# Reshaping a nanobody against a bacterial NUDIX hydrolase

The nanobody covers a mixed surface of this bacterial NUDIX hydrolase: an arginine-rich loop, strands bearing aromatic and threonine side chains, and several exposed prolines. Its CDR3 loop lies across much of this surface, supported by the other loops and the framework. All structures and effects here are predictions, with no binding measurements behind them.

Target: MNPPPVAAAPSATLVLLRDAPKGVEVLLVRRNRRLDFHGGAWVFPGGRIDDADRASGVGELDAARRAAVRELQEEAGLTVDPEPLLHVSTWTTPEIAPKRFRTLFFVARGDGAVQVDGGEIHDHRWIAPRVALEQQIAGELELPPPQHVTLLMIEPFASVDDVLDSVRASEPIDFTPRFVRSAGDPVCLYEGDAGYETGVLDAPGARHRLWLSAPQWRYERS

Starting nanobody: QVQLVESGGGSVQPGGSLRLSCVVSGYTVSDFIVGWFRQVPGKGLEWVSGIIAEDGETYYADSVKGRFTISQDNAKNTVYLQMNSLKPEDTAMYYCAAQFSYSESDYWLFYWGKGTQVTVSS

Folding the sequences together gives this model.
Amino acid sequence: MNPPPVAAAPSATLVLLRDAPKGVEVLLVRRNRRLDFHGGAWVFPGGRIDDADRASGVGELDAARRAAVRELQEEAGLTVDPEPLLHVSTWTTPEIAPKRFRTLFFVARGDGAVQVDGGEIHDHRWIAPRVALEQQIAGELELPPPQHVTLLMIEPFASVDDVLDSVRASEPIDFTPRFVRSAGDPVCLYEGDAGYETGVLDAPGARHRLWLSAPQWRYERS
Amino acid sequence: QVQLVESGGGSVQPGGSLRLSCVVSGYTVSDFIVGWFRQVPGKGLEWVSGIIAEDGETYYADSVKGRFTISQDNAKNTVYLQMNSLKPEDTAMYYCAAQFSYSESDYWLFYWGKGTQVTVSS
């Protein structure tokens, strides 16, 4: 029997998109890791929702937009308006984790010269989703599951407008991973998967899962 | 590349003891939250124990409290699970898993070991 889940702290993440000659690019930043870390995770800008983000009694979604914009400014030196931010997904740390976050992911258009903060963030890149995914397969770049799945969702689109139109036409997607093992490989099950409640991978029905198989992860949603 | 390797599994009689090790390479263990999980064939994963390596805080499932002790040795980049008073129902494949402990965006990056078998039988 697992312990009761700890409360998940609210957080916000911003998938900043720009048009480029070969399609859509996203902004990734590399967080400063302690000594000897060389291949660091590349992530979207983001962080916790602060009390200041909740000022004036705004709702949680608007507070999350304010936090995403504030974190973008702090980490990358870029500014966007919070109103156009579109909620695309919510990622909640697994129930079994001793520290948990519930993170709202937003997409928005933006560009400009990035200036990383030098403390928490040491590097940045604007990158096409396909290129990032190929670099992950090659072992040249490490992407956590939210970044991986989000890049897969953006990759088919040729323009930022097409991404934004797709997100507007959709409901935000929930991701609270439950882990299982299959023939030595871990699998993340997400809400809606036929095996989500039981952990049974072969259960017939809908799929919503991420196979964490090297070298190429496989995401299923049906 | 971060890797986790479990060892120390084996067969013991009821009431016996084993110590599992999870050796981390490619990064320092002190930045992780490390957990032990177990799986009986045909069932889902069961969380067993965890440690926040930065501050040493430990957690246990009710089924193992008082019998199992999780600990760390940062000089060896290793987390241990001392399993005492073993019961047949502790028979499972045991896995260690790690996630970063210090950044909100890093709580999604999990590393898993291959597992080590523990069998408790007469």
């Amino acid at each position: 029997m697992n312990p009761p889940p700890v409360a998940a702290a609210p957080s916000a993440t911003l998938v900043l998109l720009r048009d480029a000659p070969k399609g859509v690019e996203v902004l990734l930043v590399r967080r400063n890791r302690r000594l000897d870390f060389h291949g660091g995770a590349w992530v979207f800008p983001g962080g916790r929702i602060d009390d200041a983000d909740r000022a004036s009694g705004v709702g949680e979604l608007d507070a999350a937009r304010r936090a995403a914009v504030r974190e973008l400014q702090e980490e990358a030196g870029l500014t966007v308006d919070p109103e156009p931010l579109l909620h695309v997904s919510t990622w909640t740390t697994p129930e079994i984790a001793p520290k948990r976050f519930r993170t709202l992911f937003f997409v928005a258009r933006g560009d400009g010269a990035v200036q990383v903060d030098g403390g928490e963030i040491h590097d940045h890149r604007w990158i096409a989703p396909r290129v990032a995914l190929e670099q992950q397969i090659a072992g040249e770049l490490e992407l956590p599951p939210p970044q991986h799945v989000t890049l897969l969702m953006i990759e088919p689109f040729a323009s930022v407008d097409d991404v934004l139109d797709s997100v507007r036409a959709s409901e935000p997607i929930d991701f609270t991973p439950r882990f299982v093992r299959s023939a030595g490989d871990p699998v993340c099950l997400y809400e809606g998967d036929a095996g989500y409640e039981t952990g049974v991978l072969d259960a017939p029905g809908a799929r919503h899962r991420l196979w964490l198989s090297a070298p190429q992860w496989r995401y299923e949603r049906s | 590349q971060v890797q986790l390797v479990e060892s120390g599994g084996g067969s013991v009689q009821p009431g016996g003891s084993l110590r599992l090790s999870c050796v981390v390479s490619g990064y320092t263990v002190s930045d992780f939250i490390v957990g032990w999980f177990r799986q009986v064939p045909g069932k889902g994963l069961e969380w067993v124990s965890g440690i926040i390596a930065e501050d040493g805080e430990t957690y246990y499932a009710d089924s193992v409290k008082g019998r199992f002790t999780i600990s760390q040795d940062n000089a060896k980049n290793t987390v241990y699970l001392q399993m005492n008073s073993l019961k047949p129902e502790d028979t499972a494949m045991y896995y260690c898993a790690a996630q970063f402990s210090y950044s909100e965006s890093d709580y999604w990056l999990f590393y898993w070991g291959k597992g080590t078998q523990v069998t408790v039988s007469s």

Numbering is sequential along each chain, not an antibody scheme. Swaps are always in the nanobody, and target residues are labelled as such. Each variant is built on and compared with the incumbent, the best design so far.

## 1. Glu54Ser + Phe100Pro + Glu104Val

These swaps are predicted to be harmless, and the starting design stays. Position 54 has no stable contact either way, and Pro100 gives up target Arg33. Val104 keeps target Phe101 but trades target Arg48 for Ser11 and Gly47. Gains and losses may cancel.

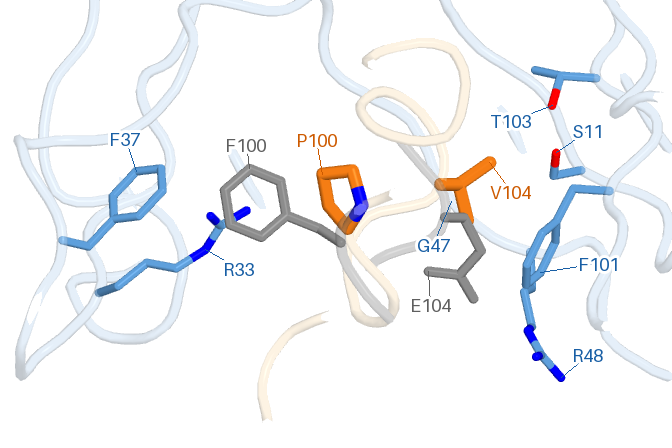
Glu104Val and Phe100Pro near target Ser11, Arg33 and Phe101, with old side chains gray, new ones orange and target residues blue. Only one of the repeated predictions is pictured each time, with dashes for its possible hydrogen bonds; the text counts only contacts that most of the models share.

## 2. Tyr27Arg + Phe110Arg

The modelled interaction gets weaker. In CDR1, Arg27 lacks the tyrosine's hydrogen bond to the backbone of target Arg34. In CDR3, Arg110 pairs with target Glu142 but abandons target Pro94 and Phe179, and the nanobody shifts. The salt bridge apparently cannot repay the lost contacts.

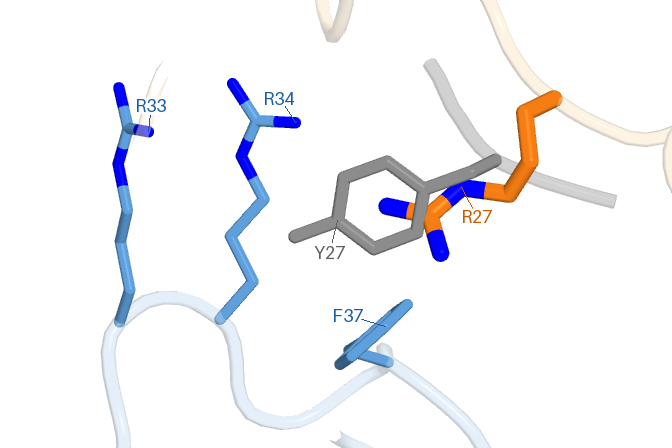
Tyr27Arg beside target Arg33, Arg34 and Phe37.

## 3. Trp108Leu + Leu109Glu

Predicted binding is essentially unchanged, so neither swap is kept. The nanobody repositions, with Leu108 still against target Trp91 and Pro146 and now reaching target Phe101, Thr103 and Phe105. Glu109 leaves target Glu142 and Pro144 and hydrogen-bonds to target Tyr190. Tryptophan seems dispensable at 108.

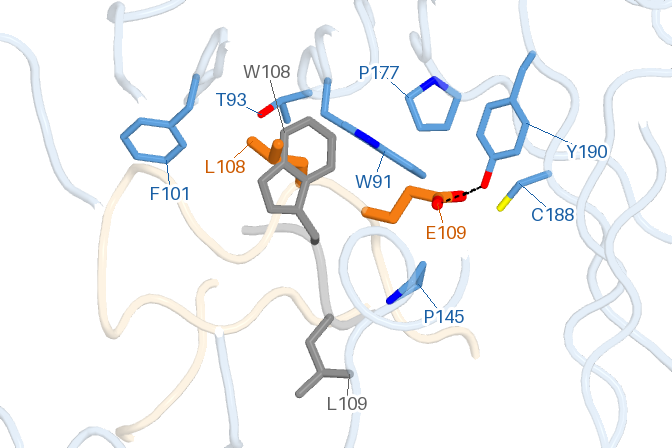
Trp108Leu and Leu109Glu with target Trp91, Phe101, Pro177 and Tyr190.

## 4. Tyr27Gly + Asp31Ala + Phe100Trp

This trio is predicted to be harmless, and the incumbent stands. CDR1 loses both its hydrogen bond and its salt bridge to target Arg34. Trp100 still lies against target Arg33, while Tyr102 picks up target Arg34. Those CDR1 bonds may be replaceable.

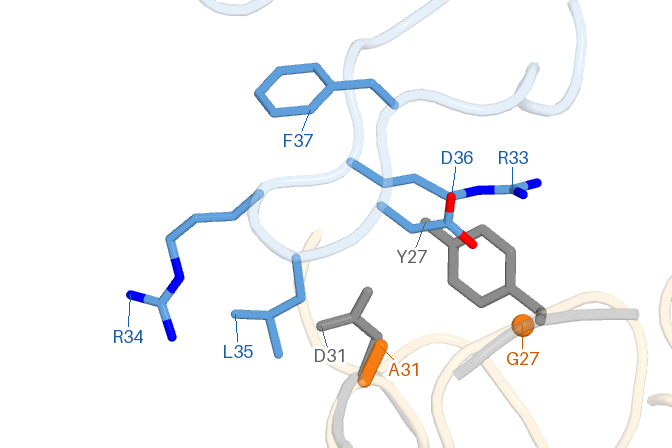
Tyr27Gly and Asp31Ala along target Arg34, Asp36 and Phe37.

## 5. Tyr107Arg + Phe110Ile + Tyr111Trp

Together, the swaps are predicted to impair binding. Tyr107 rested on target Thr93, Lys99 and Phe101, whereas Arg107 approaches target Arg31, where repulsion is likely. Ile110 keeps target Phe179 but loses Pro94. Trp111 forfeits the hydrogen bond to target Glu142.

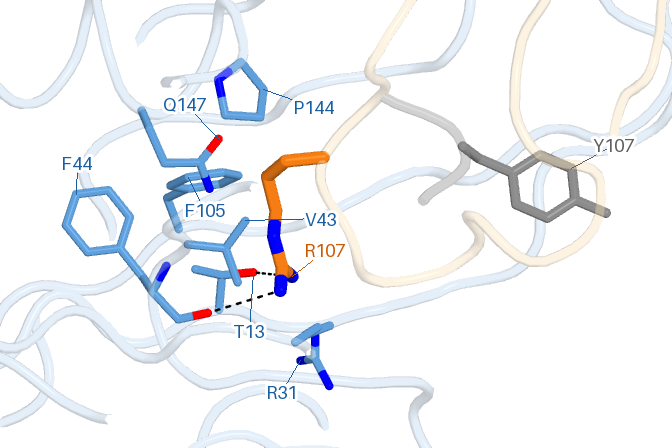
Tyr107Arg near target Arg31 and Val43, with the old binder overlaid on the new pose.

## 6. Glu54Ile + Tyr111Ala

The pair is predicted to destabilize the complex. Ile54 only grazes target Arg34, while Ala111 loses all contact with target Glu142 and the nanobody moves. Since Glu54 had no stable partner, removing the tyrosine's ring and hydroxyl is the likelier cause.

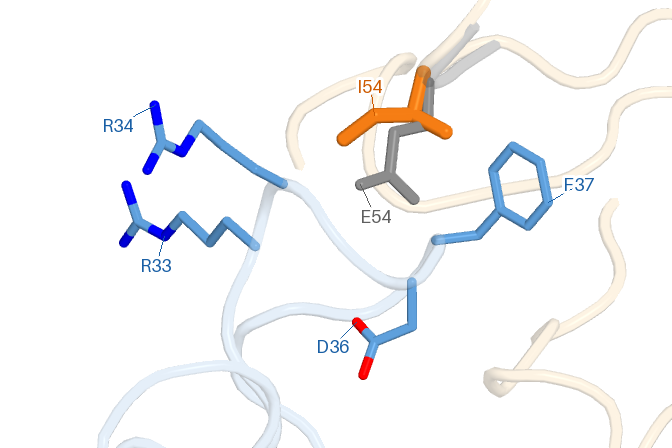
Glu54Ile near target Arg33 and Arg34, with the old binder overlaid on the new pose.

## 7. Ile52Asn + Ser105Tyr + Tyr111Asn

A weaker modelled interaction results. Asn52 in CDR2 lets go of target Pro98. Tyr105 preserves the hydrogen bond to target Arg31, but the binding position changes. Asn111, although polar, misses target Glu142, perhaps because it is too short.

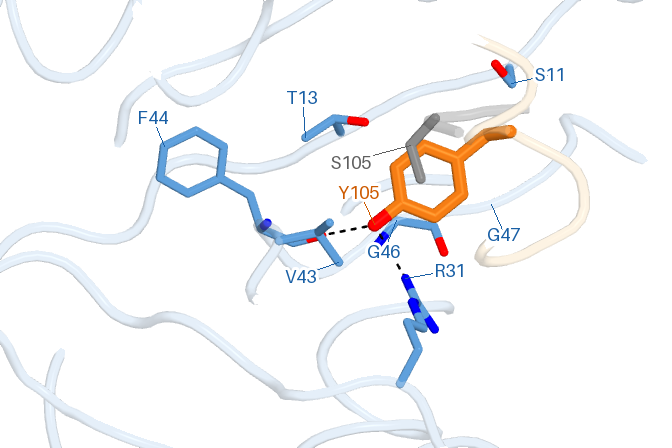
Ser105Tyr near target Arg31, Gly46 and Gly47, with the old binder overlaid on the new pose.

## 8. Glu104Val + Trp108Phe

This variant is predicted to improve binding greatly and becomes the incumbent. Val104 settles against target Ser11, Gly47 and Phe101. Phe108 retains target Trp91, Thr92, Thr93 and Pro146, exchanging Pro177 for Thr103. Framework Gln39 gains a hydrogen bond to the backbone of target Arg181.

Smaller nonpolar side chains may let CDR3 seat better. Neither swap is tested alone, and Val104 brought no net gain with different partners in variant 1.

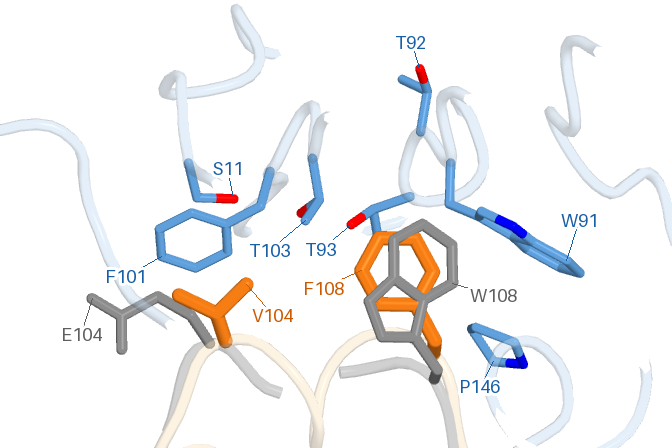
Trp108Phe and Glu104Val among target Ser11, Trp91, Phe101, Thr103 and Pro146.

## 9. Tyr27Arg + Phe100Arg + Tyr107Lys

The modelled interaction gets much weaker. Position 27 only skims the target either way. Arg100 leaves target Arg33 for a salt bridge with target Glu142, and Lys107 keeps target Phe101 but loses Lys99. Asp106's salt bridge to target Arg33 also disappears. Extra positive charge probably suits this basic surface poorly.

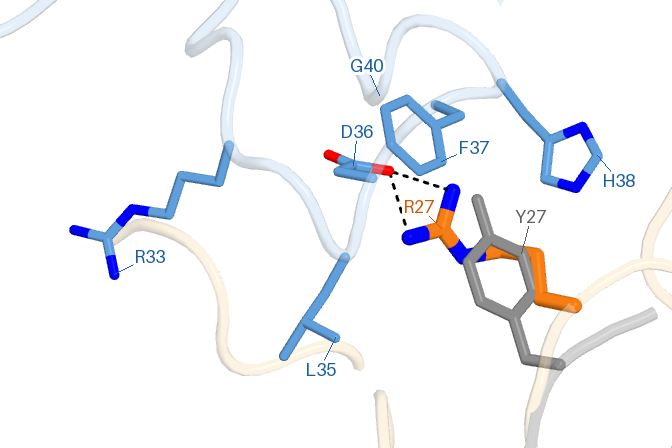
Tyr27Arg beside target Leu35, His38 and Gly40.

## 10. Val104Leu + Ser105Met + Phe108Trp

Enlarging these side chains is predicted to be harmful. Leu104 retains only target Phe101, Met105 leaves target Val43, and Trp108 trades target Thr103 for Pro94 and Pro177. The nanobody shifts, suggesting too much combined bulk.

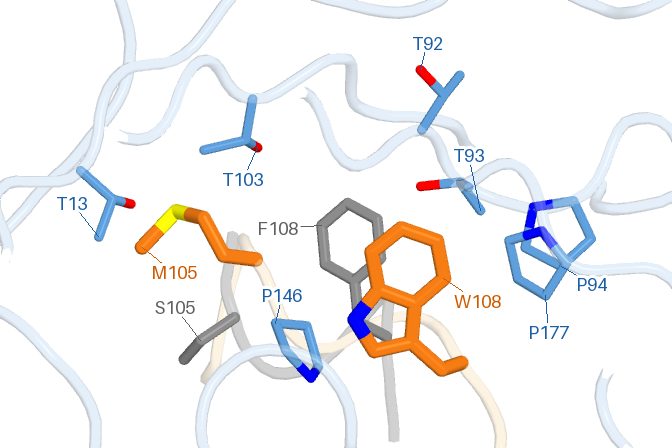
Phe108Trp and Ser105Met near target Thr93, Pro94, Thr103 and Pro177.

## 11. Tyr102Ser + Ser105Asp + Phe110Trp

The combination is predicted to stabilize the complex, and all three swaps are carried forward. Asp105 keeps target Val43 while adding a salt bridge to target Arg31 and a hydrogen bond to target Gln147. Ser102 surrenders target Arg33 and Arg34, and Trp110 holds target Phe179 without Pro94. The charge pairing is a plausible source of the gain, though it is not isolated.

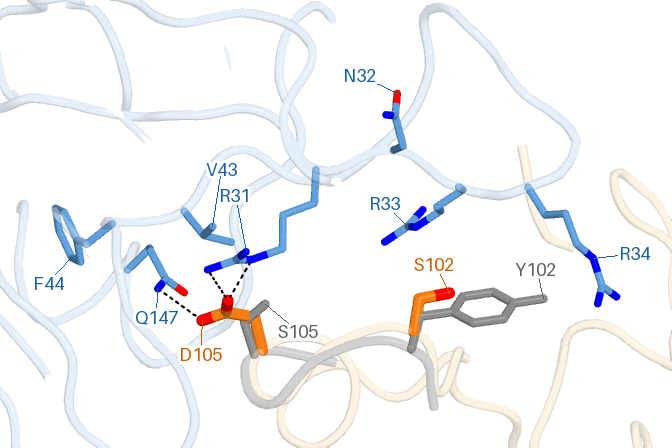
Ser105Asp and Tyr102Ser near target Arg31, Asn32, Val43 and Gln147.

## 12. Tyr27Trp + Asp31Pro + Asp106Thr

Predicted binding is severely impaired. Trp27 moves from target Asp36 to target Phe37. Pro31 and Thr106 remove salt bridges to target Arg34 and Arg33, respectively. Because losing Asp31 was tolerated in variant 4, suspicion falls on the loss of Asp106 or on proline's backbone constraint.

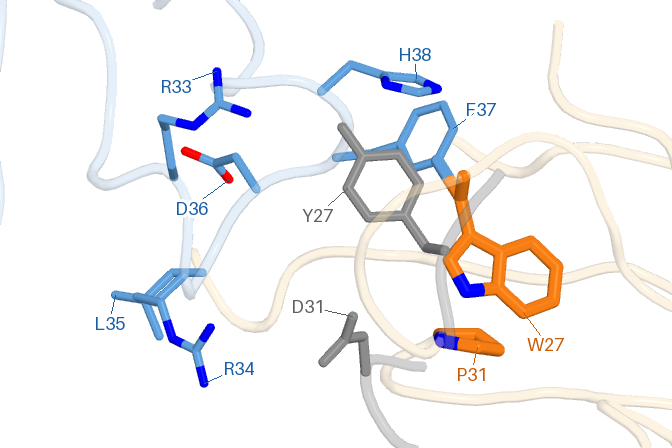
Tyr27Trp and Asp31Pro along target Arg34, Asp36 and Phe37.

## 13. Ser102Asn + Leu109Ile

These modest changes are predicted to be harmful. Asn102 gains contact with target Arg33, but Ile109 keeps only target Pro144, losing Glu142. Phe108 also parts from target Thr103. Isoleucine branches nearer the backbone than leucine, which may disturb the loop's fit.

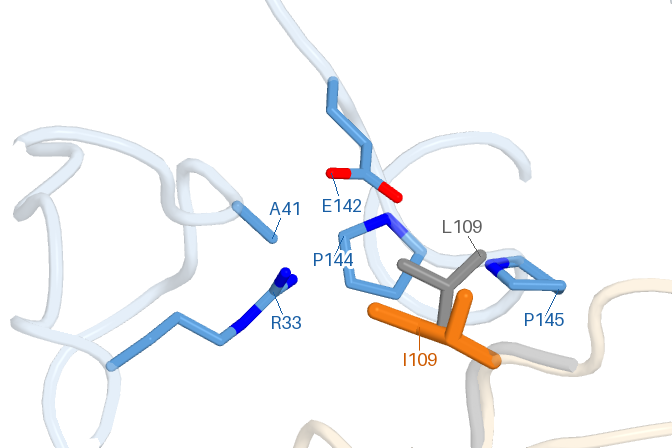
Leu109Ile beside target Glu142, Pro144 and Pro145.

## 14. Tyr107Glu + Phe108Tyr

The pair is predicted to destabilize the complex strongly. Glu107 touches target Thr93 and Phe101 but forms no salt bridge with target Lys99, which the tyrosine lay against. Tyr108 adds hydrogen bonds to target Thr103 and the backbones of target Trp91 and Phe101. These apparently cannot offset replacing a ring with a charge at 107.

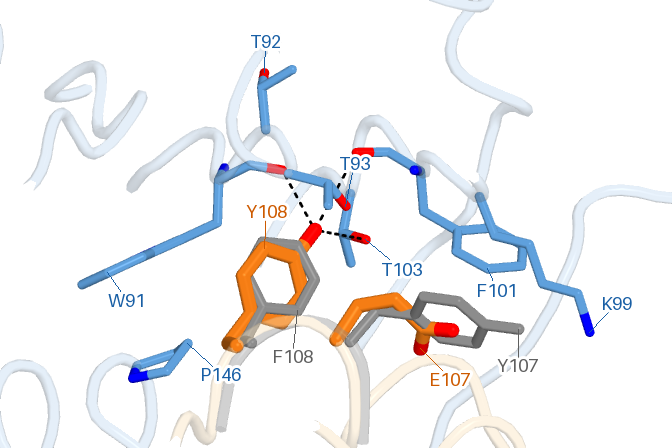
Phe108Tyr and Tyr107Glu with target Trp91, Lys99, Phe101 and Thr103.

## 15. Ile52Phe + Phe100Trp

With these larger rings, the modelled interaction weakens. Phe52 adds target Pro98 to its contact with Lys99, and Trp100 stays on target Arg33. The local contacts do not explain the decline, although Val104 loses target Ser11 and Phe108 loses target Thr103.

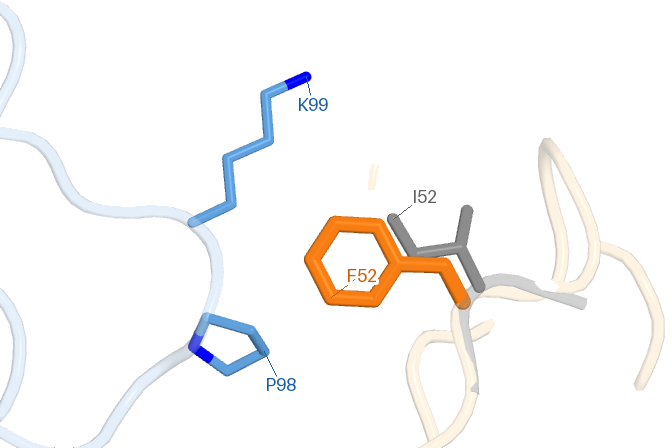
Ile52Phe beside target Pro98 and Lys99.

## 16. Ile52Lys + Phe100Asp

This variant is predicted to be very harmful. Lys52 loses contact with target Lys99, possibly through repulsion, while Asp100 forms a salt bridge with target Arg33. Framework Leu45 also loses its backbone hydrogen bond to target Phe179. A new charge pair does not guarantee a better interface.

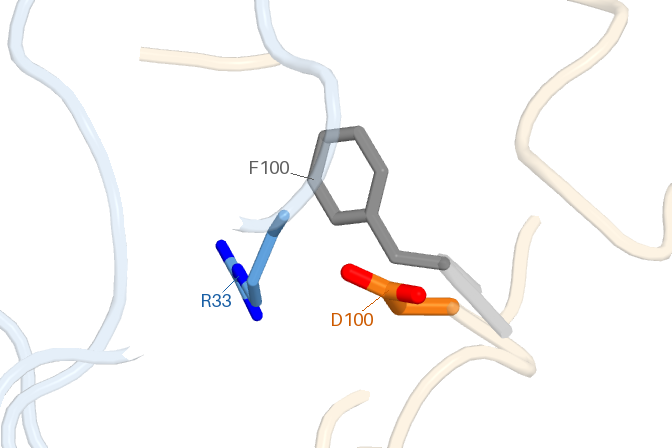
Phe100Asp beside target Arg33.

## 17. Thr28Ile + Asp105Ser + Phe108Tyr

The swaps are predicted to be harmless overall, and the incumbent stays. Ile28 merely brushes target Arg34. Ser105 drops the bonds to target Arg31 and Gln147, while Tyr108 makes the same hydrogen bonds as in variant 14, perhaps compensating. That makes Glu107 the likelier liability in variant 14.

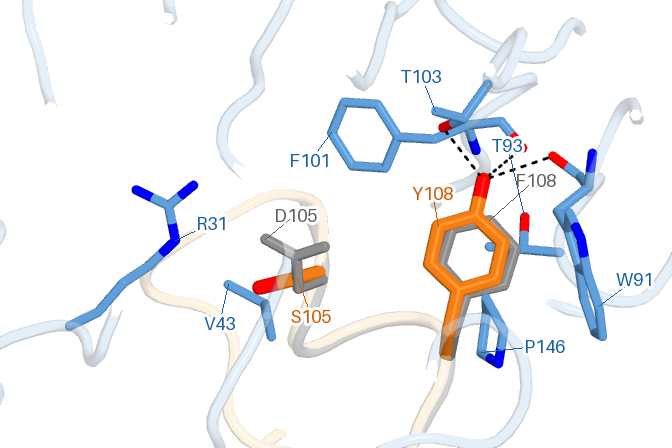
Phe108Tyr and Asp105Ser with target Arg31, Trp91, Phe101 and Thr103.

## What this target wants

The best design is variant 11, carrying Tyr102Ser + Glu104Val + Ser105Asp + Trp108Phe + Phe110Trp. It is predicted to bind far better than the starting nanobody, and its interface is modelled with confidence.

Final nanobody: QVQLVESGGGSVQPGGSLRLSCVVSGYTVSDFIVGWFRQVPGKGLEWVSGIIAEDGETYYADSVKGRFTISQDNAKNTVYLQMNSLKPEDTAMYYCAAQFSSSVDDYFLWYWGKGTQVTVSS

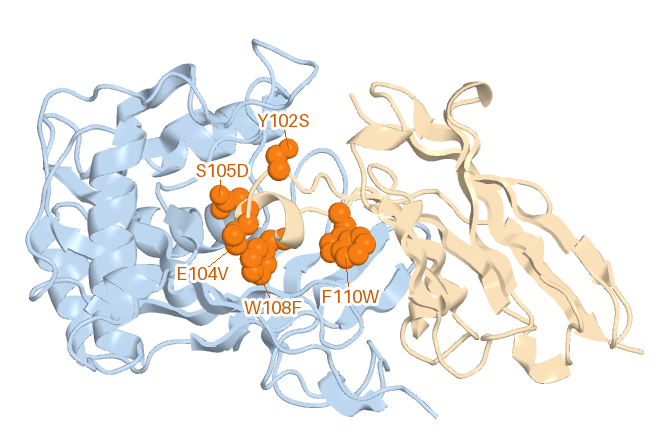
The final complex, with the target pale blue, the binder pale orange and side chains that differ from the start as orange spheres.

Because swaps came in groups, preferences at single positions are inferences. The predictions favor a closely fitted CDR3, with compact Val104 against target Phe101, Phe108 against target Trp91 and Pro146, Leu109 on target Pro144, and an aromatic at 110 on target Phe179. They also favor keeping Tyr107 on target Lys99 and Phe101, and Tyr111 bonded to target Glu142. Every variant replacing either tyrosine fares worse.

Acidic side chains at 105 and 106 suit target Arg31 and Arg33, although Asp105 appears replaceable when other swaps accompany it. Outside CDR3, the predictions favor retaining Ile52 beside target Lys99. Framework Gln39, Leu45 and Trp112, never varied, cover the target strand from Phe179 to Arg181.

The changes to avoid are added positive charge near the basic surface, combined bulk at 104, 105 and 108, and trading well-placed nonpolar contacts for a salt bridge.